User: The target is a Burkholderiaceae hydrolase: MSDRQVLFVDYDGVLHRGGAYRTKRGIISSDPSRIRLFEYAEILAAILAPYPGLELVLSTSWVKALGFNRARDVLPVAELRAKVVGATYHSKFDDAQFWGGIGRGVQVLRYVNRHRLVHWLALDDMNDGFDDELGRLVRCDSDKGLGDPNVQEILKAALHTQFGEMR
The starting design is an 88-residue minibinder: KKKKKIGGDGEEYEPIDDDSNRELNAIKGYKFVEKMLKNGEKLPALLLKKILKAAKKAMKKLDKKEKKKYKKVYKRLYKKYLRVKKEE

Predicted starting complex, target first:
Amino acid sequence: MSDRQVLFVDYDGVLHRGGAYRTKRGIISSDPSRIRLFEYAEILAAILAPYPGLELVLSTSWVKALGFNRARDVLPVAELRAKVVGATYHSKFDDAQFWGGIGRGVQVLRYVNRHRLVHWLALDDMNDGFDDELGRLVRCDSDKGLGDPNVQEILKAALHTQFGEMR
Amino acid sequence: KKKKKIGGDGEEYEPIDDDSNRELNAIKGYKFVEKMLKNGEKLPALLLKKILKAAKKAMKKLDKKEKKKYKKVYKRLYKKYLRVKKEE
């Protein structure tokens, strides 16, 4: 039985609106003039502040694209980086085509099963593969991400339910 | 999550989350599952079932020659799923 408190976190459509694109000069948003990558990371850090023992596991395809260390290190908020303990993609355990093909919920549930997690939530804009575990998913609209006040309130309530009250 | 033109030069950029791989190269994916099981990774029956369900959906997009080849791999992995389920 695990006493870990884990939030699986996606990047695209969650910490910023829309997707991200690889270029010769780096990674850019879907609309660089209007959308700043990780524009909602400070919001997440503030929401997670009551939960100092909470761990982040990256459920983003950025880990597949950049590797774990680089995917963690691009998070602009030190408090979030410090909470990152792993990812759903690992080159030792996963083939990239296989991992991408099994769906987000299966990617998460493999980690949950492997680490015997009891207390966990997912913050993501994709819902495929969660099935019976949809109650663990705090779902974003990709065009709004965590900037949506309704999603912020749902996340706060879900954190309280799964990880208990912080005073 | 498609290729997108960004900027004024007409260059298309590939998304980091490349959804074109979500339909899985079914044969390559099943070879990887066989490798994981051979190396002792324990996959519960529920997850194997979900993986097989996703791959069966992907089979619908294969041509006739590849579909025949895929069915052989699927049957082999389905037998492995049944063994894991029975052991649970």
């Amino acid at each position: 039985m695990s006493d870990r408190q884990v939030l699986f976190v996606d990047y695209d459509g969650v910490l910023h609106r829309g997707g991200a694109y690889r270029t010769k000069r780096g990674i850019i948003s879907s609309d660089p003039s209007r959308i700043r990558l990780f524009e909602y990371a400070e919001i997440l850090a503030a929401i997670l502040a009551p939960y100092p023992g909470l761990e982040l596991v990256l459920s983003t395809s950025w880990v597949k694209a950049l590797g774990f260390n680089r995917a963690r290190d691009v998070l602009p908020v030190a408090e979030l980086r410090a909470k990152v303990v792993g990812a759903t993609y690992h080159s030792k355990f996963d083939d990239a085509q296989f991992w991408g093909g099994i769906g987000r919920g299966v990617q998460v549930l493999r980690y949950v099963n492997r680490h015997r997690l009891v207390h966990w939530l997912a913050l993501d804009d994709m819902n495929d593969g969660f099935d019976d575990e949809l109650g663990r998913l705090v779902r974003c609209d990709s065009d709004k991400g965590l900037g949506d006040p309704n999603v912020q309130e749902i996340l706060k309530a879900a954190l309280h339910t799964q990880f208990g009250e912080m005073r | 999550k498609k290729k997108k033109k960004i900027g004024g030069d007409g260059e298309e950029y590939e998304p980091i989350d490349d959804d074109s791989n979500r339909e899985l190269n079914a044969i390559k994916g099943y070879k990887f599952v066989e490798k994981m099981l051979k190396n002792g990774e324990k996959l519960p029956a529920l997850l194997l079932k979900k993986i097989l369900k996703a791959a069966k959906k992907a089979m619908k997009k294969l041509d006739k020659k590849e579909k025949k080849k895929y069915k052989k791999v699927y049957k082999r992995l389905y037998k492995k799923y049944l063994r894991v389920k029975k052991e649970e």
Where does it sit?

Model: Its strands and adjoining loop meet the target's strands around Y21 and I28. Its helices cover target F98, I102, V106 and L109, bordered by R110 and an acidic loop. All structures and binding changes here are predictions rather than measurements.

User: The start is our incumbent, the best design so far. What's the binding verdict on D19Y/G29A?

Model: Binder loop residue D19 has no steady contact, and helical G29 grazes target F98. The predicted verdict is indifferent, so the incumbent stays. Y19 packs against target M126, A29 makes no lasting contact, and binder R22 loses its salt bridge to target D128. Gain and loss may cancel.

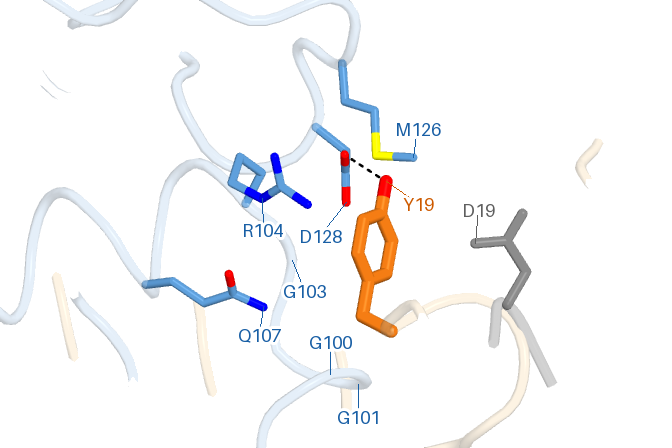
D19Y near target M126 and D128, with the old binder overlaid on the new pose (old side chain gray, new orange, target blue). These views use one predicted model apiece and draw its polar contacts as dashes; the text follows the consensus of the predictions, so the two can differ.

User: Does L47P/I51W still hold onto the target as well?

Model: In the binder's second helix, L47 contacts target L109 and R110, and I51 contacts target F98 and I102. The variant is predicted to hold far less well. No reliable pose emerges; proline may break the helix, and tryptophan may crowd the interface.

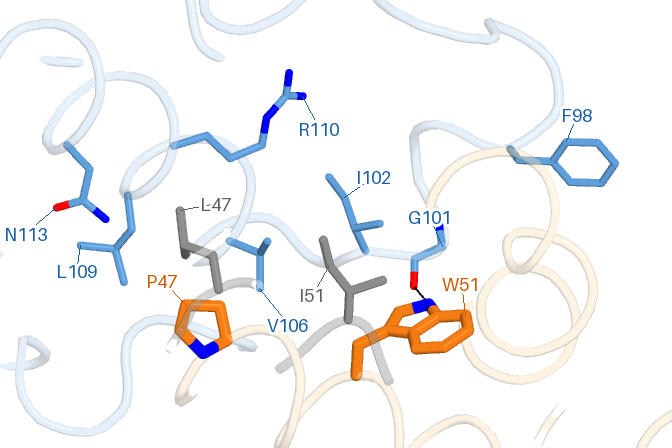
L47P/I51W with target F98, I102, L109 and R110.

User: Should I worry about I6Y/E41Y?

Model: Binder I6, on the first strand, touches target Y21, I28 and P32, while loop residue E41 pairs with target R110. Yes, binding is predicted to worsen. The pose is uncertain, but the lost charge or the bulkier strand residue could be responsible.

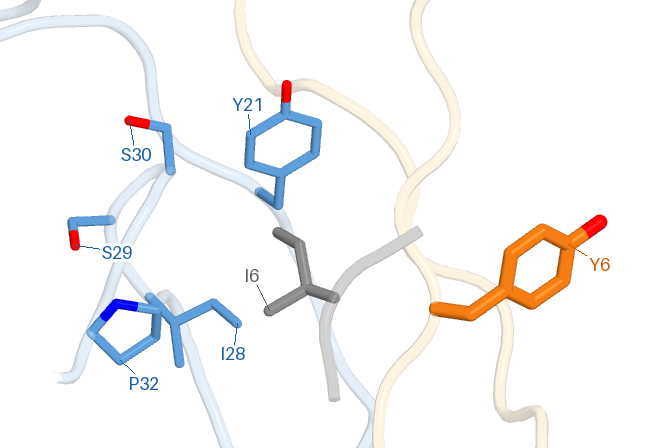
I6Y with target Y21, I28 and P32.

User: Evaluate Y13R/L47M against the incumbent.

Model: Binder Y13, on the second strand, rests against target Y21, T23 and I28, and L47 against target L109 and R110. The variant probably matches the incumbent, which stays. R13 keeps only target Y21, while M47 meets target V106 and R110. New salt bridges, binder E11 to target R25 and binder K50 to target E133, may offset the lost packing.

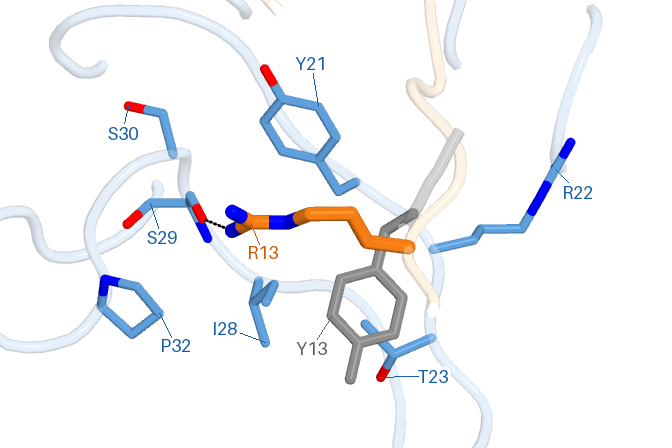
Y13R with target Y21, T23 and I28.

User: Does I16M/E41D leave binding unchanged?

Model: Binder loop residue I16 shares a backbone hydrogen bond with target A20 and nestles against A20, I27 and W62; E41 pairs with target R110. No, predicted binding goes down. M16 keeps those contacts and adds more, and binder D18 pairs with target K64, but D41 loses its bridge. Aspartate may be too short, though methionine could share the blame.

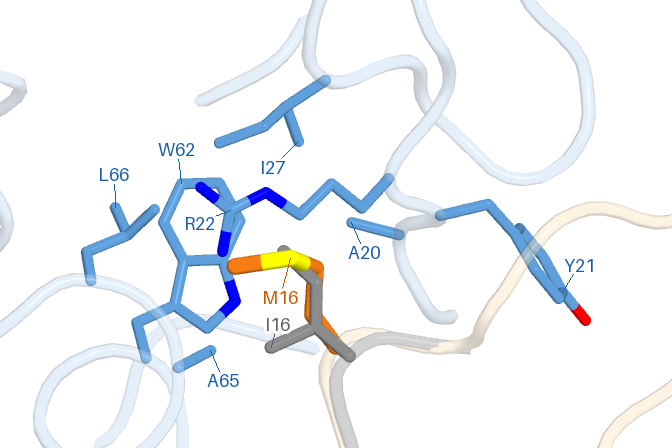
I16M with target A20, I27, W62 and L66.

User: What's the verdict on I6V/I16K?

Model: Both isoleucines supply hydrophobic packing, I6 around target Y21 and I16 around target I27 and W62. The prediction is strongly unfavorable, with no dependable pose. Burying lysine's charge is a plausible cost, although valine also trims the strand's packing surface.

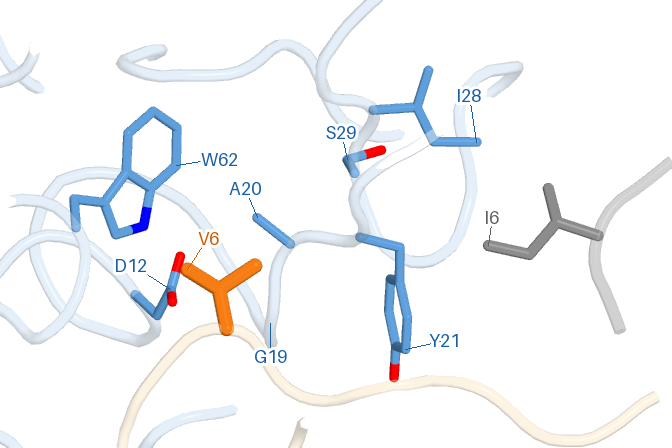
I6V near target Y21 and I28, overlaid on the earlier pose.

User: Does Y13R/L24P/L47Y hold on as well as before?

Model: Binder Y13 lies on the target's strands, L24 brushes target Q97, and L47 meets target L109 and R110. No, its predicted hold is far weaker, and it cannot be placed confidently. Since Y13R is tolerated alongside L47M, proline in the first helix or the bulky Y47 seems likelier to be at fault.

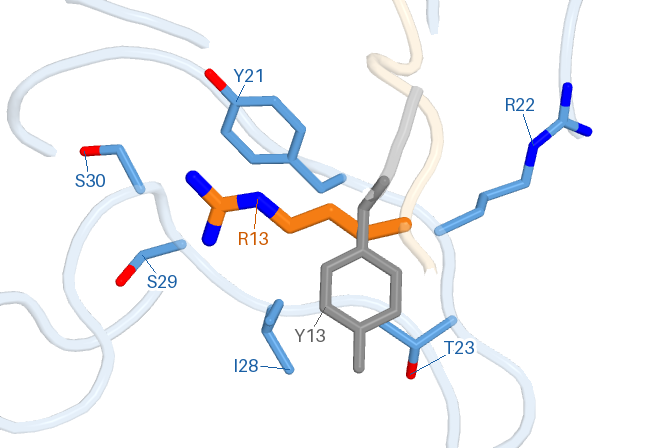
Y13R beside target Y21, T23 and I28.

User: I'm worried K1Y/I16P/E41D might wreck binding. Should I be?

Model: Binder K1 has no steady partner, I16 bonds to the backbone of target A20, and E41 bridges to target R110. Yes, binding is predicted to worsen greatly. No pose is trustworthy, but proline lacks an amide hydrogen and could disrupt the backbone pairing, compounding any cost of the shorter acid.

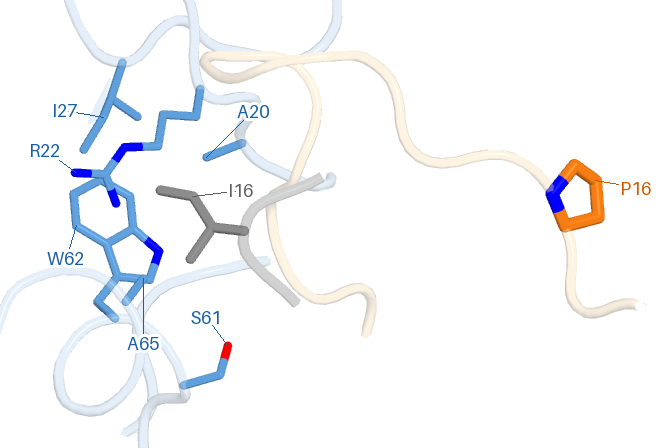
I16P near target A20 and W62, overlaid on the earlier pose.

User: Evaluate K4M/P15F/K28Q.

Model: Binder loop residues K4 and P15 both lean on target Y21, and helical K28 skims target Q97. The variant probably underperforms the incumbent. Without a reliable pose the cause is unclear; losing proline's rigidity may loosen the loop.

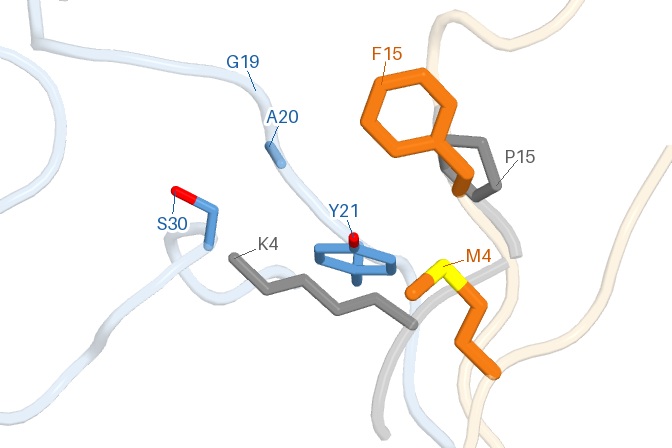
P15F and K4M around target Y21.

User: Does D17L/L47R leave binding unchanged?

Model: Binder loop residue D17 touches target S61, and L47 sits against target L109 and R110. No, predicted binding falls sharply. The placement is unresolved, but arginine could be repelled by target R110, and leucine may suit the polar site poorly.

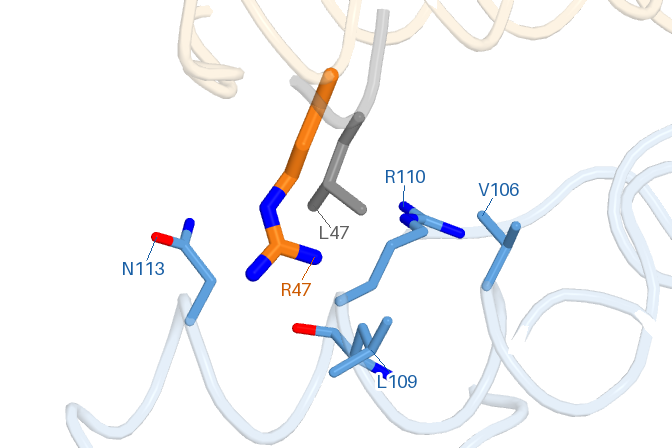
L47R near target L109 and R110, overlaid on the earlier pose.

User: What's the verdict on I16V/K50R/I51S?

Model: Binder I16 contacts target A20, I27 and W62. K50 lies along target V106 and L109 and pairs with D131, while I51 covers target F98 and I102. The verdict is unfavorable: weaker predicted binding. V16 keeps its contacts and R50 the bridge, but S51 only grazes target V106, suggesting that lost hydrophobic packing is the cost.

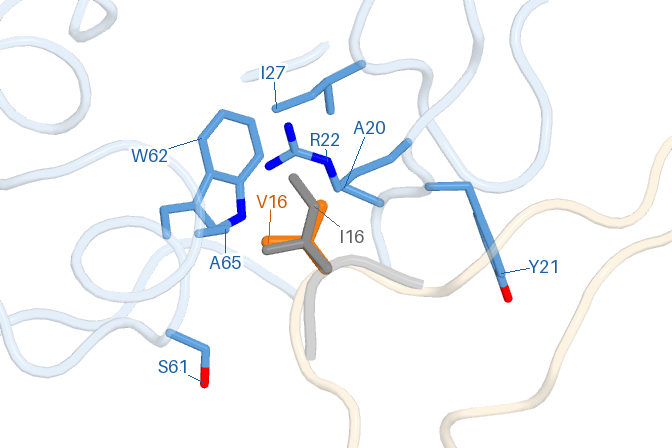
I16V with target A20, I27 and W62.

User: Does L24E/N25R/K28L still hold on as well?

Model: All three sit in the binder's first helix, lightly touching target Q97. Yes, it is predicted to hold even better, and it becomes the incumbent. E24 has no steady contact, R25 skims target G100 and G101, and L28 brushes target Q97, F98 and G101. The benefit may be indirect, since binder K35 and K50 gain salt bridges to target D95 and E133, respectively.

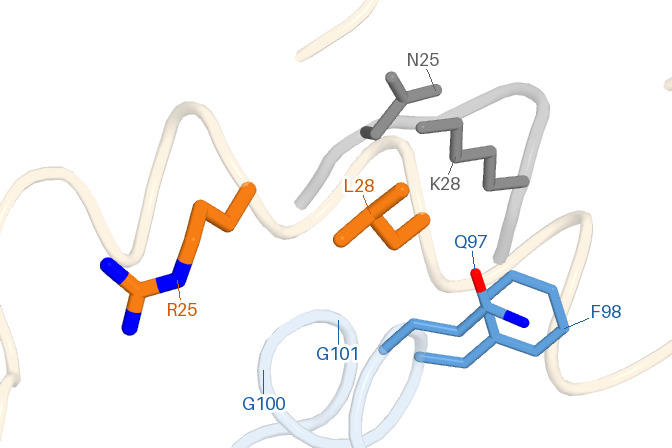
N25R and K28L near target Q97, F98 and G101, with the old binder overlaid on the new pose.

User: Should I worry about adding D9N/D17S/K50I?

Model: Binder D9 has no steady partner. D17 now hydrogen-bonds to target S61 and pairs with R104, while K50 engages target V106, L109, E133 and the G129 backbone. Yes, predicted binding is far worse. N9 stays free, S17 bonds to target D12, and I50 meets target G129 and D131. The lost salt bridges plausibly outweigh a new one from binder R25 to target D128.

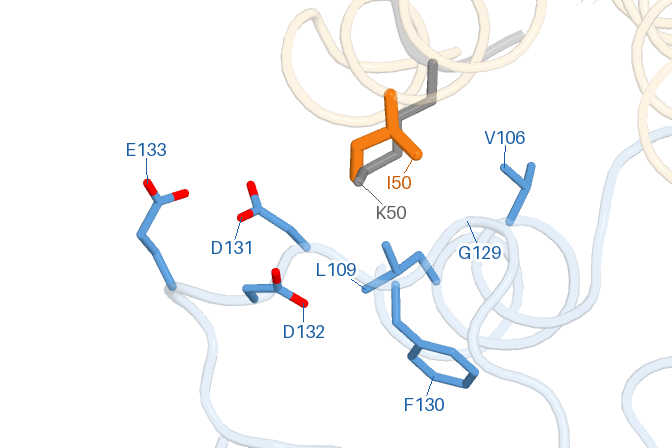
K50I with target G129, D131 and E133.

User: Evaluate G29N/K50I against the incumbent.

Model: Binder G29 just reaches target G101, and K50 spans target V106, L109, G129 and E133. This variant probably underperforms by a wide margin. N29 presses against target I102, I50 against target G129 and D131, and binder R25 against target G100. Asparagine may crowd a close approach while lysine's polar bonds are lost, but this step cannot separate the effects.

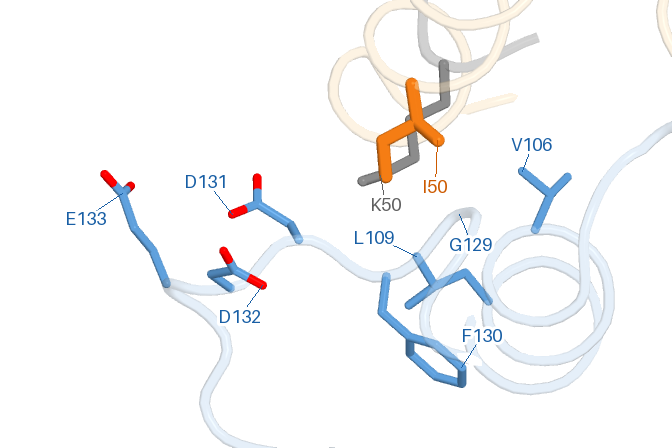
K50I with target V106, G129 and D131.

User: Does K5N/R22K/I51T leave binding unchanged?

Model: Binder strand residue K5 touches target Y21 and bonds to the S30 backbone. Helical R22 engages target M126 and D128, and I51 contacts target I102 and V106. No, predicted binding drops steeply. N5 and K22 lose their contacts, T51 only grazes target V106, and binder K50 loses its bridge to target E133. New packing by binder K4 and I6 apparently cannot compensate.

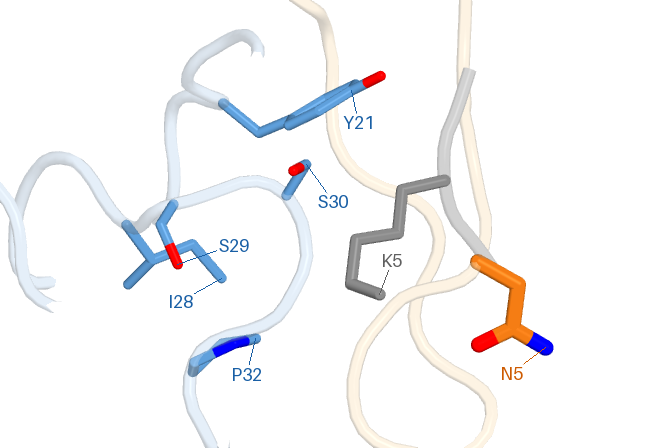
K5N with target Y21 and S30.

User: What's the verdict on L46K/K50I?

Model: Binder L46, in the second helix, scarcely reaches target D132 and E133, while K50 bonds to target E133 and G129 and lies along V106 and L109. The verdict is favorable: stronger predicted binding, and a new incumbent. K46 bridges to target D132 and E133, I50 packs against target V106, G129 and D131, and binder R22 adds packing against target D128. K46 plausibly takes over the charge pairing, which could explain why K50I fares better in this company.

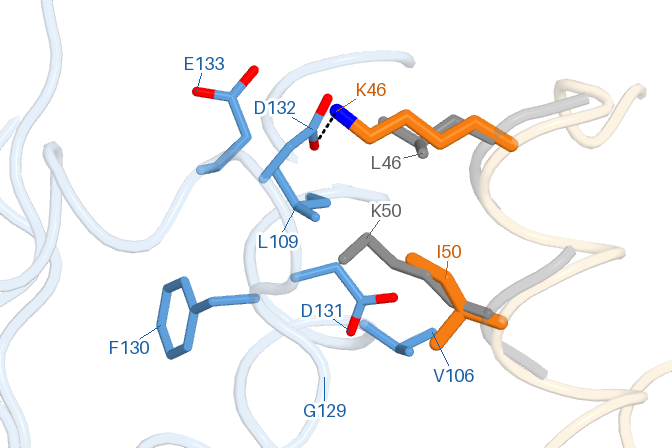
L46K/K50I with target V106, D132 and E133.

User: Which design is best overall?

Model: The one carrying the mutations L24E/N25R/K28L/L46K/K50I, which has a confidently modelled interface and is predicted to bind far better than the start: KKKKKIGGDGEEYEPIDDDSNREERAILGYKFVEKMLKNGEKLPAKLLKIILKAAKKAMKKLDKKEKKKYKKVYKRLYKKYLRVKKEE

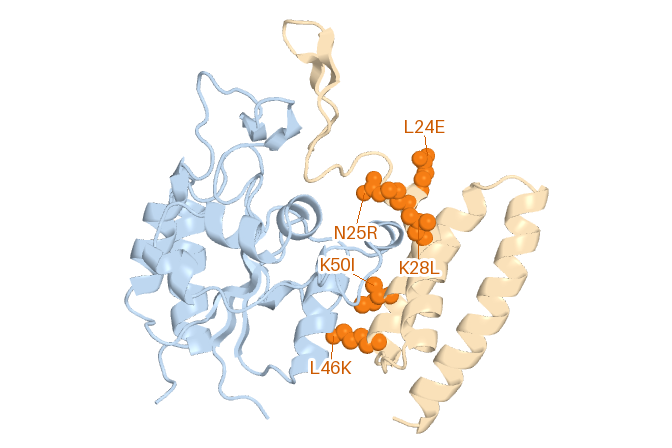
The final complex, target pale blue and binder pale orange, with mutated side chains as orange spheres.

User: What does this target want from a binder?

Model: The predictions favor two hydrophobic patches edged by complementary charges. In one, binder K5, Y13 and P15 gather around target Y21, E14 and I16 pair with the target's backbone, and position 16 offers a nonpolar side chain to target I27 and W62. In the other, aromatic F32 and aliphatic L47, I50 and I51 on the binder cover the target surface from F98 to R110.

Around these, the predictions favor binder acids D17 and E41 facing target R104 and R110, and binder bases R22, K35 and K46 facing target D128, D95 and the D132 and E133 pair, respectively.

They disfavor variants with proline in the helices or at binder position 16, charge at 16 or 47, small polar residues at 51, a shorter acid at 41, or K50I without lysine at 46. Every step combines mutations, so these preferences at individual positions remain inferences.